The target is a helix-turn-helix domain-containing protein from Moraxella.

Target sequence: MVFNAIMRIIMQAMQILRKLKAEYGINPTQVAKRTGITQSTVQRIYTGQTKDCRSSNYHKIKDLYEQTKTPSGN

Starting nanobody, numbered sequentially along the chain: EVQLQASGGGLVQAGGSLRLSCAASGRTFNILIMAWFRQAPGKEREFVTAILWNTGITSYTDSVKGRFTISRDNAKNTVYLEMNSLKPEDTAVYYCATITRDSDLFQDSEKGYNYWGQGTQVTVSS

Here is the predicted structure of the unmutated complex.
């Protein structure tokens, strides 16, 4: 194991936020609105300015990404 | 682009100490992770330690935990590796590397590191 658990979860959350913006145009402000995480928290994760990423916040961000990938009947 | 310059290697006795430096230049505001890897002769390059550039969160491989300390001086765009209680097994070429915002993949393997410095030799005699 290279990264400790905290660093790994932060890096994984950053990668998902980057994909949401690049692939779907969903920026950190929109992620905050859709997940209920505060905008400042999402922005700090996105820019690497956070000292922690709670597992619950990671899963909310990951769930949004997985839902965005899934084809919609809309 | 980021350029990295590692320095501070040398020959020390077992139980001794060394301090490595890695100075970054270029588009340094893009840096997310700075790390040290090492490669012993005939072995694959292995992760040693990393620091999250903006917050100072660190990670260490088990074999160096408690003996090595990574630190940063963001004003000088430099990271340091303080190596204490050195063992012959620590003998290797040490490389600094970075993950920047431009990296294609944020991984904890060397594949995620998009810029690498030249190595600095550390030799620990028994």
């Amino acid at each position: 194991m290279v990264f400790n658990a905290i660093m790994r979860i932060i890096m994984q959350a950053m990668q998902i936020l980057r994909k949401l913006k690049a692939e779907y145009g969903i920026n950190p402000t929109q992620v905050a609105k859709r997940t209920g995480i505060t905008q400042s928290t999402v922005q700090r994760i996105y820019t690497g300015q956070t000292k922690d990423c709670r597992s619950s916040n990671y899963h909310k961000i990951k769930d949004l990404y997985e839902q965005t990938k899934t084809p919609s009947g809309n | 682009e980021v350029q990295l310059q590692a320095s501070g290697g040398g020959l020390v006795q077992a139980g001794g100490s060394l301090r490595l430096s890695c100075a970054a230049s270029g588009r340094t505001f893009n840096i997310l992770i700075m790390a040290w890897f090492r490669q012993a002769p005939g072995k694959e390059r292995e992760f040693v330690t990393a620091i999250l550039w903006n917050t100072g969160i660190t990670s260490y491989t088990d074999s160096v935990k408690g003996r090595f300390t990574i630190s940063r001086d963001n004003a000088k765009n430099t990271v340091y590796l303080e190596m204490n209680s050195l063992k012959p097994e620590d003998t290797a070429v040490y490389y600094c590397a970075t993950i920047t915002r431009d990296s294609d993949l944020f991984q904890d393997s060397e594949k995620g590191y998009n810029y690498w410095g030249q190595g600095t030799q550390v030799t620990v005699s028994s």

All structures and binding outcomes here are computed predictions, not measurements.

Problem: Is the binder change Tyr113Gly predicted to weaken or strengthen association with the target?

Solution: Weaken it greatly, so the starting design remains the incumbent, the best so far. Tyr113 in CDR3 only grazes target Phe3, yet the glycine candidate has no reliable pose. The ring may support the loop, which flexible glycine could not do.

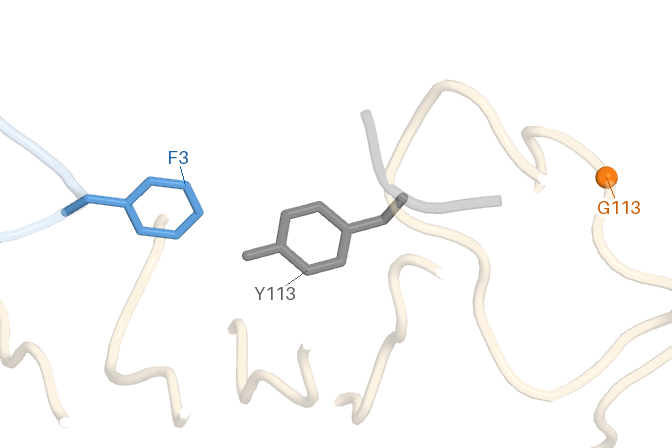
Tyr113Gly overlaid on the incumbent's pose near Phe3, with the old side chain gray, the new orange and target residues blue. Throughout, dashed lines are the polar contacts of just the one model drawn; the text follows the consensus of the predictions, so the two can differ.

Problem: Characterise the predicted binding outcome of Thr55Glu with Leu105His.

Solution: Severely impaired binding; neither is kept. Thr55 in CDR2 rests against target Gln49, Thr50 and Lys51, while Leu105 in CDR3 brushes target Gln15 and Arg18. The candidate cannot be placed confidently, and either change could be responsible.

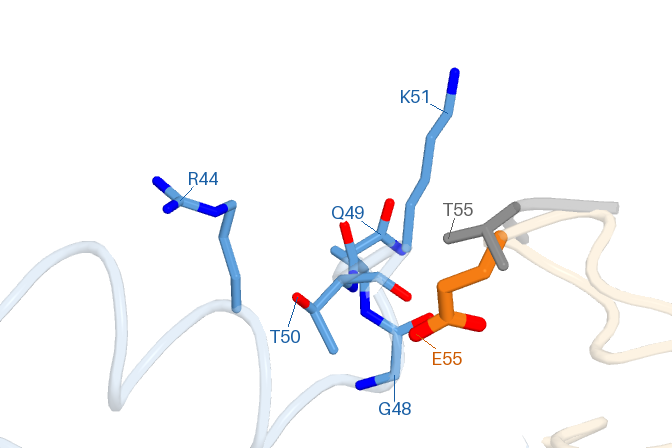
Thr55Glu overlaid on the incumbent's pose near target Gln49, Thr50 and Lys51.

Problem: Is Asp104Glu a predicted upgrade?

Solution: No, more of a sidegrade, and the incumbent stays. Neither acid holds a steady target contact from this CDR3 position, so the extra length apparently matters little.

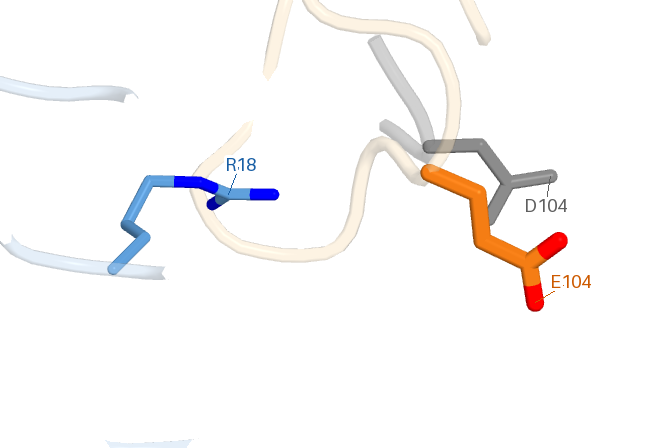
Asp104Glu near target Arg18.

Problem: Should Asp108Ile be expected to weaken or strengthen association?

Solution: Weaken it, and it is dropped. Asp108 in CDR3 lies against target Val2 and Phe3 and forms a salt bridge with target Arg8. Isoleucine cannot pair with that charge, which may explain why no dependable pose emerges.

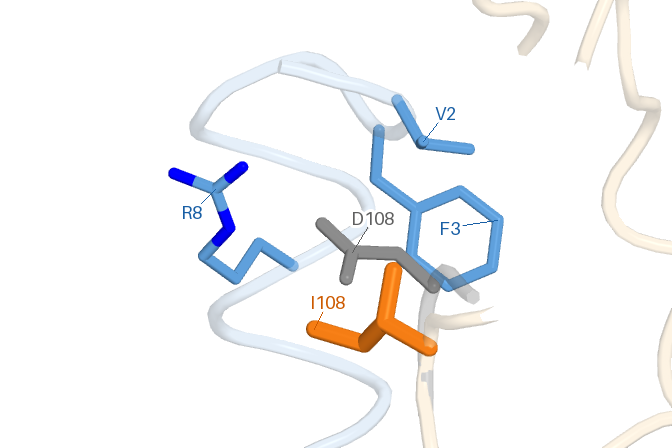
Asp108Ile overlaid on the incumbent's pose near target Val2, Phe3 and Arg8.

Problem: Characterise the modelled binding outcome of Leu52Ala.

Solution: Impaired binding; leucine stays. Leu52 in CDR2 touches Ile10 on a hydrophobic stretch of target helix. The candidate's placement is uncertain, but alanine is probably too short to cover that surface.

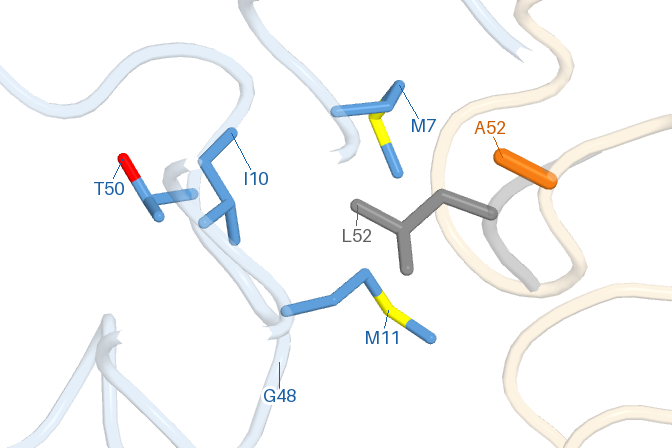
Leu52Ala near target Met7, Ile10 and Met11.

Problem: Is Ser103Tyr a computed upgrade?

Solution: No, a downgrade, and it is discarded. Ser103 in CDR3 hydrogen-bonds through its backbone to target Arg18. Tyrosine has the same backbone, so its bulk may be the difficulty, though there is no trustworthy pose to check.

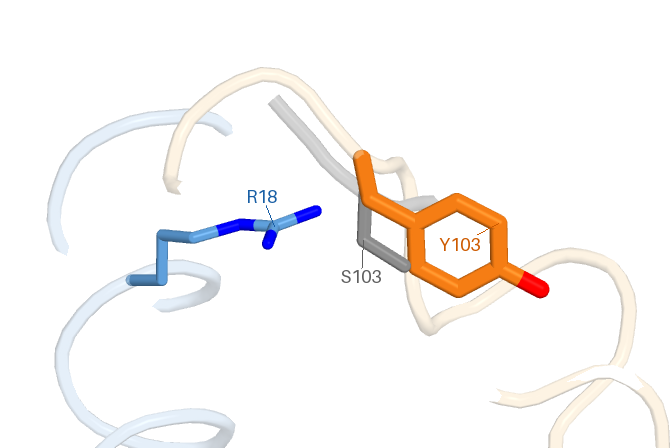
Ser103Tyr overlaid on the incumbent's pose near target Arg18.

Problem: Does Asp108Trp weaken or strengthen the predicted association?

Solution: Weakens it, so aspartate stays. Like isoleucine, tryptophan removes the charge facing target Arg8 and leaves the pose unresolved. A larger hydrophobic surface seems no substitute for the salt bridge.

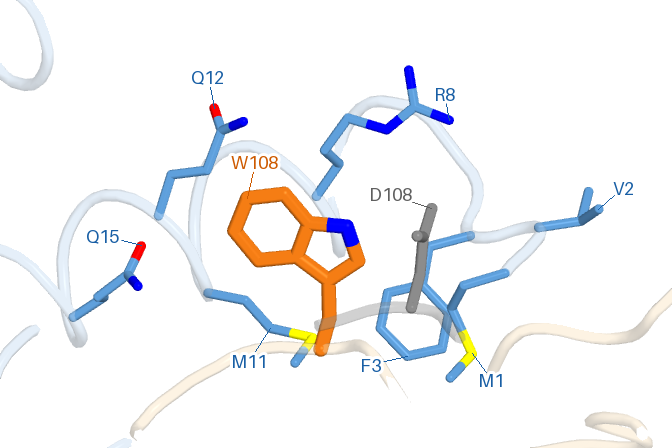
Asp108Trp near target Val2, Phe3, Arg8 and Met11.

Problem: Characterise the expected binding outcome of Thr55Tyr with Ser59Thr.

Solution: Severely impaired binding; both are dropped. Ser59 in CDR2 hydrogen-bonds to the backbone of target Val2 and Asn4, and Thr55 meets the target loop from Gln49 to Lys51. Added bulk could crowd either site, but the candidate has no reliable pose and the effects cannot be separated.

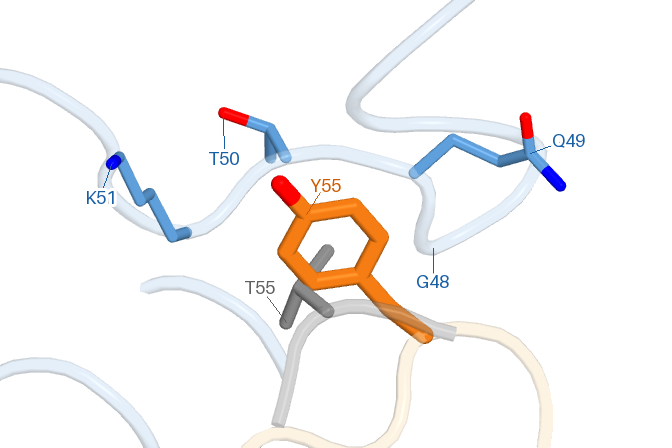
Thr55Tyr near target Gln49, Thr50 and Lys51.

Problem: Is Tyr113Phe a predicted upgrade?

Solution: Yes, an upgrade, and it becomes the incumbent. Where tyrosine skimmed target Phe3, phenylalanine packs against target Val2. It retains the ring that glycine lacked, and shedding the hydroxyl plausibly suits this nonpolar neighbour.

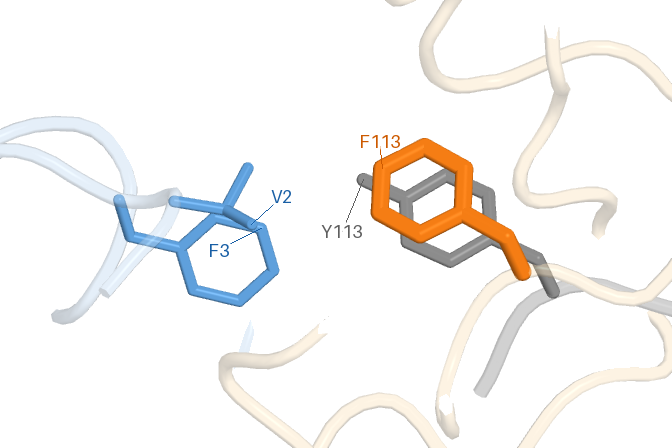
Tyr113Phe near target Val2 and Phe3.

Problem: Is Asp108Met predicted to weaken or strengthen association?

Solution: Weaken it, and the incumbent stands. Methionine touches target Phe3, Arg8 and Met11, but gives up the salt bridge and the hydrogen bonds to the backbone of target Val2 and Phe3. Binder Ile99 and Phe113 also lose their hold on that segment. New contacts around CDR2 apparently cannot compensate.

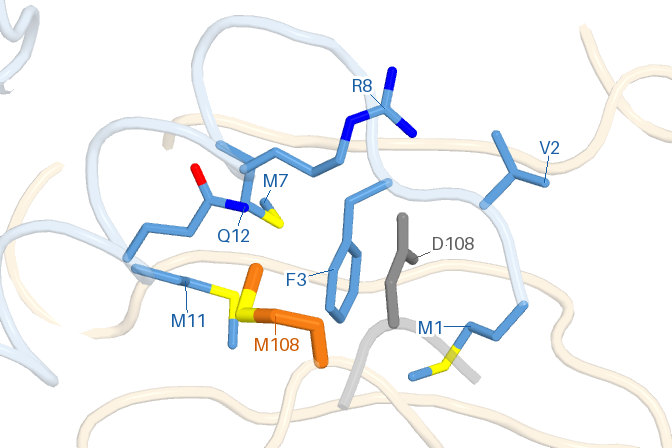
Asp108Met near target Val2, Phe3, Arg8 and Met11.

Problem: Characterise the computed binding outcome of Asn54Tyr, Thr58Arg, Ser59Asn and Leu105Pro together.

Solution: Improved binding, and all four enter the incumbent. In CDR2, Tyr54 still meets target Gln49, Arg58 keeps the backbone hydrogen bond to target Asn4, and Asn59 still bonds to target Val2 while losing touch with Met7.

Leu105, which in the previous incumbent packs on target Met11, Met14, Gln15 and Arg18, gives way to a proline that scarcely reaches Gln15. Neighbouring binder Phe106 gains a backbone hydrogen bond to that glutamine. Proline may stiffen CDR3 helpfully, but no single change can be credited.

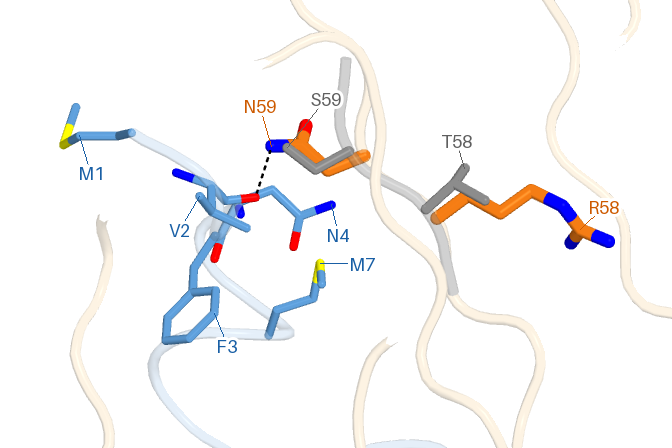
Ser59Asn and Thr58Arg near target Val2, Phe3, Asn4 and Met7.

Problem: Is Arg101Val a modelled upgrade?

Solution: No, a steep downgrade; arginine stays. Arg101 in CDR3 bonds through its backbone to target Arg18 and also reaches the backbone of target Thr47, linking two helices. Valine contacts target Arg18 and Lys19 but not Thr47, and binder Ser103 loses its bond to Arg18. Arginine's long, polar reach seems to hold this arrangement together.

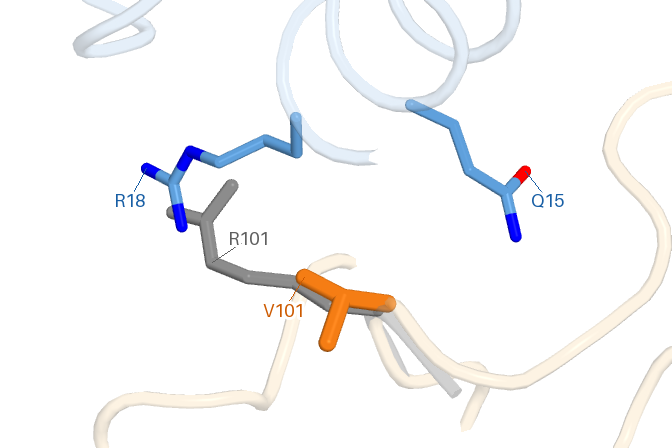
Arg101Val near target Gln15 and Arg18, with the incumbent overlaid on the candidate's pose.

Problem: Do Leu52Met and Tyr54Ser together weaken or strengthen the predicted association?

Solution: Strengthen it, and both join the incumbent. Leu52 in the previous incumbent touches target Met7, whereas methionine covers Met7 and Ile10. Serine keeps tyrosine's contact with target Gln49. Fuller hydrophobic packing would fit the alanine result, though the serine may contribute too.

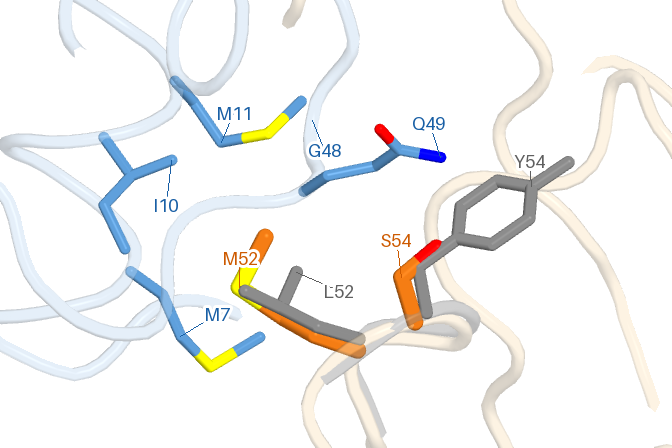
Leu52Met and Tyr54Ser near target Met7, Ile10 and Gln49.

Problem: Characterise the predicted binding outcome of Phe106Glu.

Solution: Impaired binding; it is not adopted. Phe106 lies across target Met11, Met14, Gln15 and Arg18, while glutamate touches only Gln12 and Gln15. The hydrogen bonds from binder positions 104 and 106 to Gln15 disappear, although binder Pro105 gains packing. A charged group is probably a poor cover for the methionines.

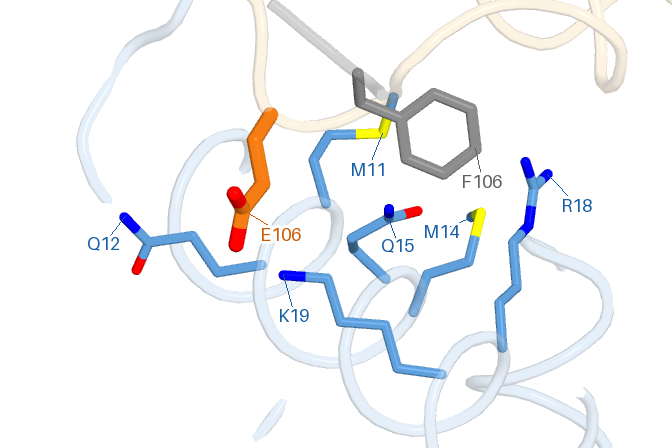
Phe106Glu near target Met11, Gln12, Met14, Gln15 and Arg18.

Problem: Is the combination of Thr55Ser, Ser103Trp, Phe106Ile and Asp108Trp an expected upgrade?

Solution: No, a major downgrade, and none is kept. Ser55 retains only target Lys51, Trp103 trades the bond to target Arg18 for packing on Met11, and Ile106 no longer reaches target Met14 or Arg18. Trp108 forfeits the salt bridge and hydrogen bonds. It is unfavorable alone, but the others may add to the loss.

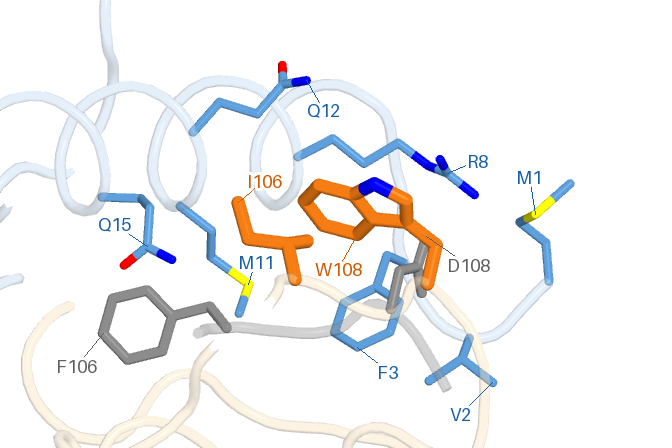
Asp108Trp and Phe106Ile near target Phe3, Arg8, Met11 and Gln15.

Problem: Are Asp104Trp and Phe113Tyr together predicted to weaken or strengthen association?

Solution: Weaken it, so both are set aside. In the incumbent, Asp104 hydrogen-bonds to target Gln15; tryptophan merely packs along Gln15, Arg18 and Lys19. Tyr113 still touches target Val2, though binder Asp108 loses its packing there. The reversal undoes an earlier gain, so tryptophan cannot be blamed alone.

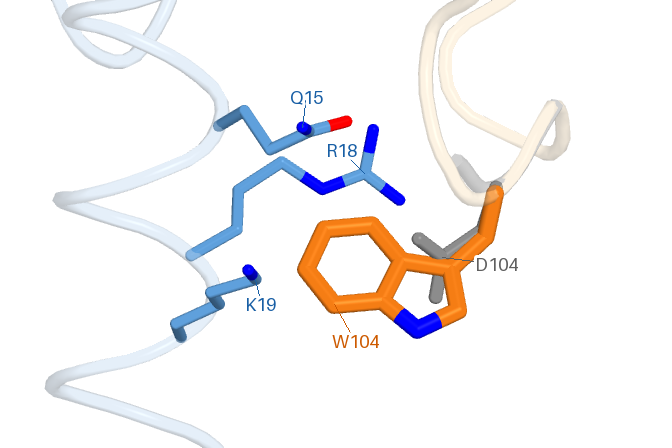
Asp104Trp near target Gln15, Arg18 and Lys19.

Problem: Characterise the modelled binding outcome of Leu32Thr, Ile57Phe, Arg58Trp and Asp104Lys together.

Solution: Severely impaired binding; the incumbent stays. Thr32 in CDR1 touches target Met11 as well as Met14, Phe57 in CDR2 swaps target Met7 for Ile6 and Ile10, and Trp58 keeps the backbone bond to target Asn4. Lys104 has a backbone bond to target Gln15 but brings positive charge near Arg18. Binder Ser103 loses its bond to Arg18, and Phe106 its packing on Met14 and Gln15. A disturbed CDR3 is a plausible cause, though no change is isolated.

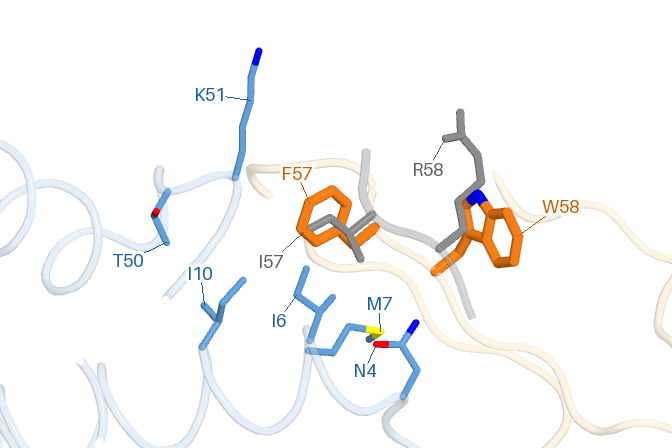
Ile57Phe and Arg58Trp near target Asn4, Ile6, Met7, Ile10 and Lys51.

The best design carries Leu52Met, Asn54Ser, Thr58Arg, Ser59Asn, Leu105Pro and Tyr113Phe. It has a confidently modelled interface and is predicted to bind far better than the start.

Final sequence: EVQLQASGGGLVQAGGSLRLSCAASGRTFNILIMAWFRQAPGKEREFVTAIMWSTGIRNYTDSVKGRFTISRDNAKNTVYLEMNSLKPEDTAVYYCATITRDSDPFQDSEKGFNYWGQGTQVTVSS

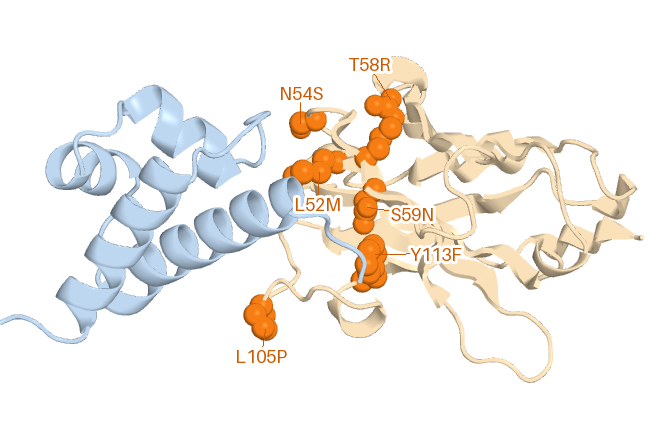
The final complex, with the target pale blue, the binder pale orange and side chains that differ from the start as orange spheres.

The predictions favor a binder that covers the target's helical patch of Met7, Ile10, Met11 and Met14 with substantial hydrophobic side chains, here Met52 and Phe106 alongside Leu32, Ile33 and Ile57. At the target's N-terminus they favor phenylalanine at binder position 113 against Val2, and aspartate at 108 to bond with the backbone and pair with Arg8. Binder Arg58 and Asn59 add hydrogen bonds to that segment.

Elsewhere, they favor binder Arg101 spanning target Arg18 and Thr47, with a small Ser103 beside it. Thr55 against the target's Gln49 loop is worth retaining, though it is only ever changed in combination. The changes to avoid, on these predictions, are hydrophobic replacements for Asp108, alanine at 52, valine at 101, a bulky ring at 103, an acid at 106 and glycine at 113.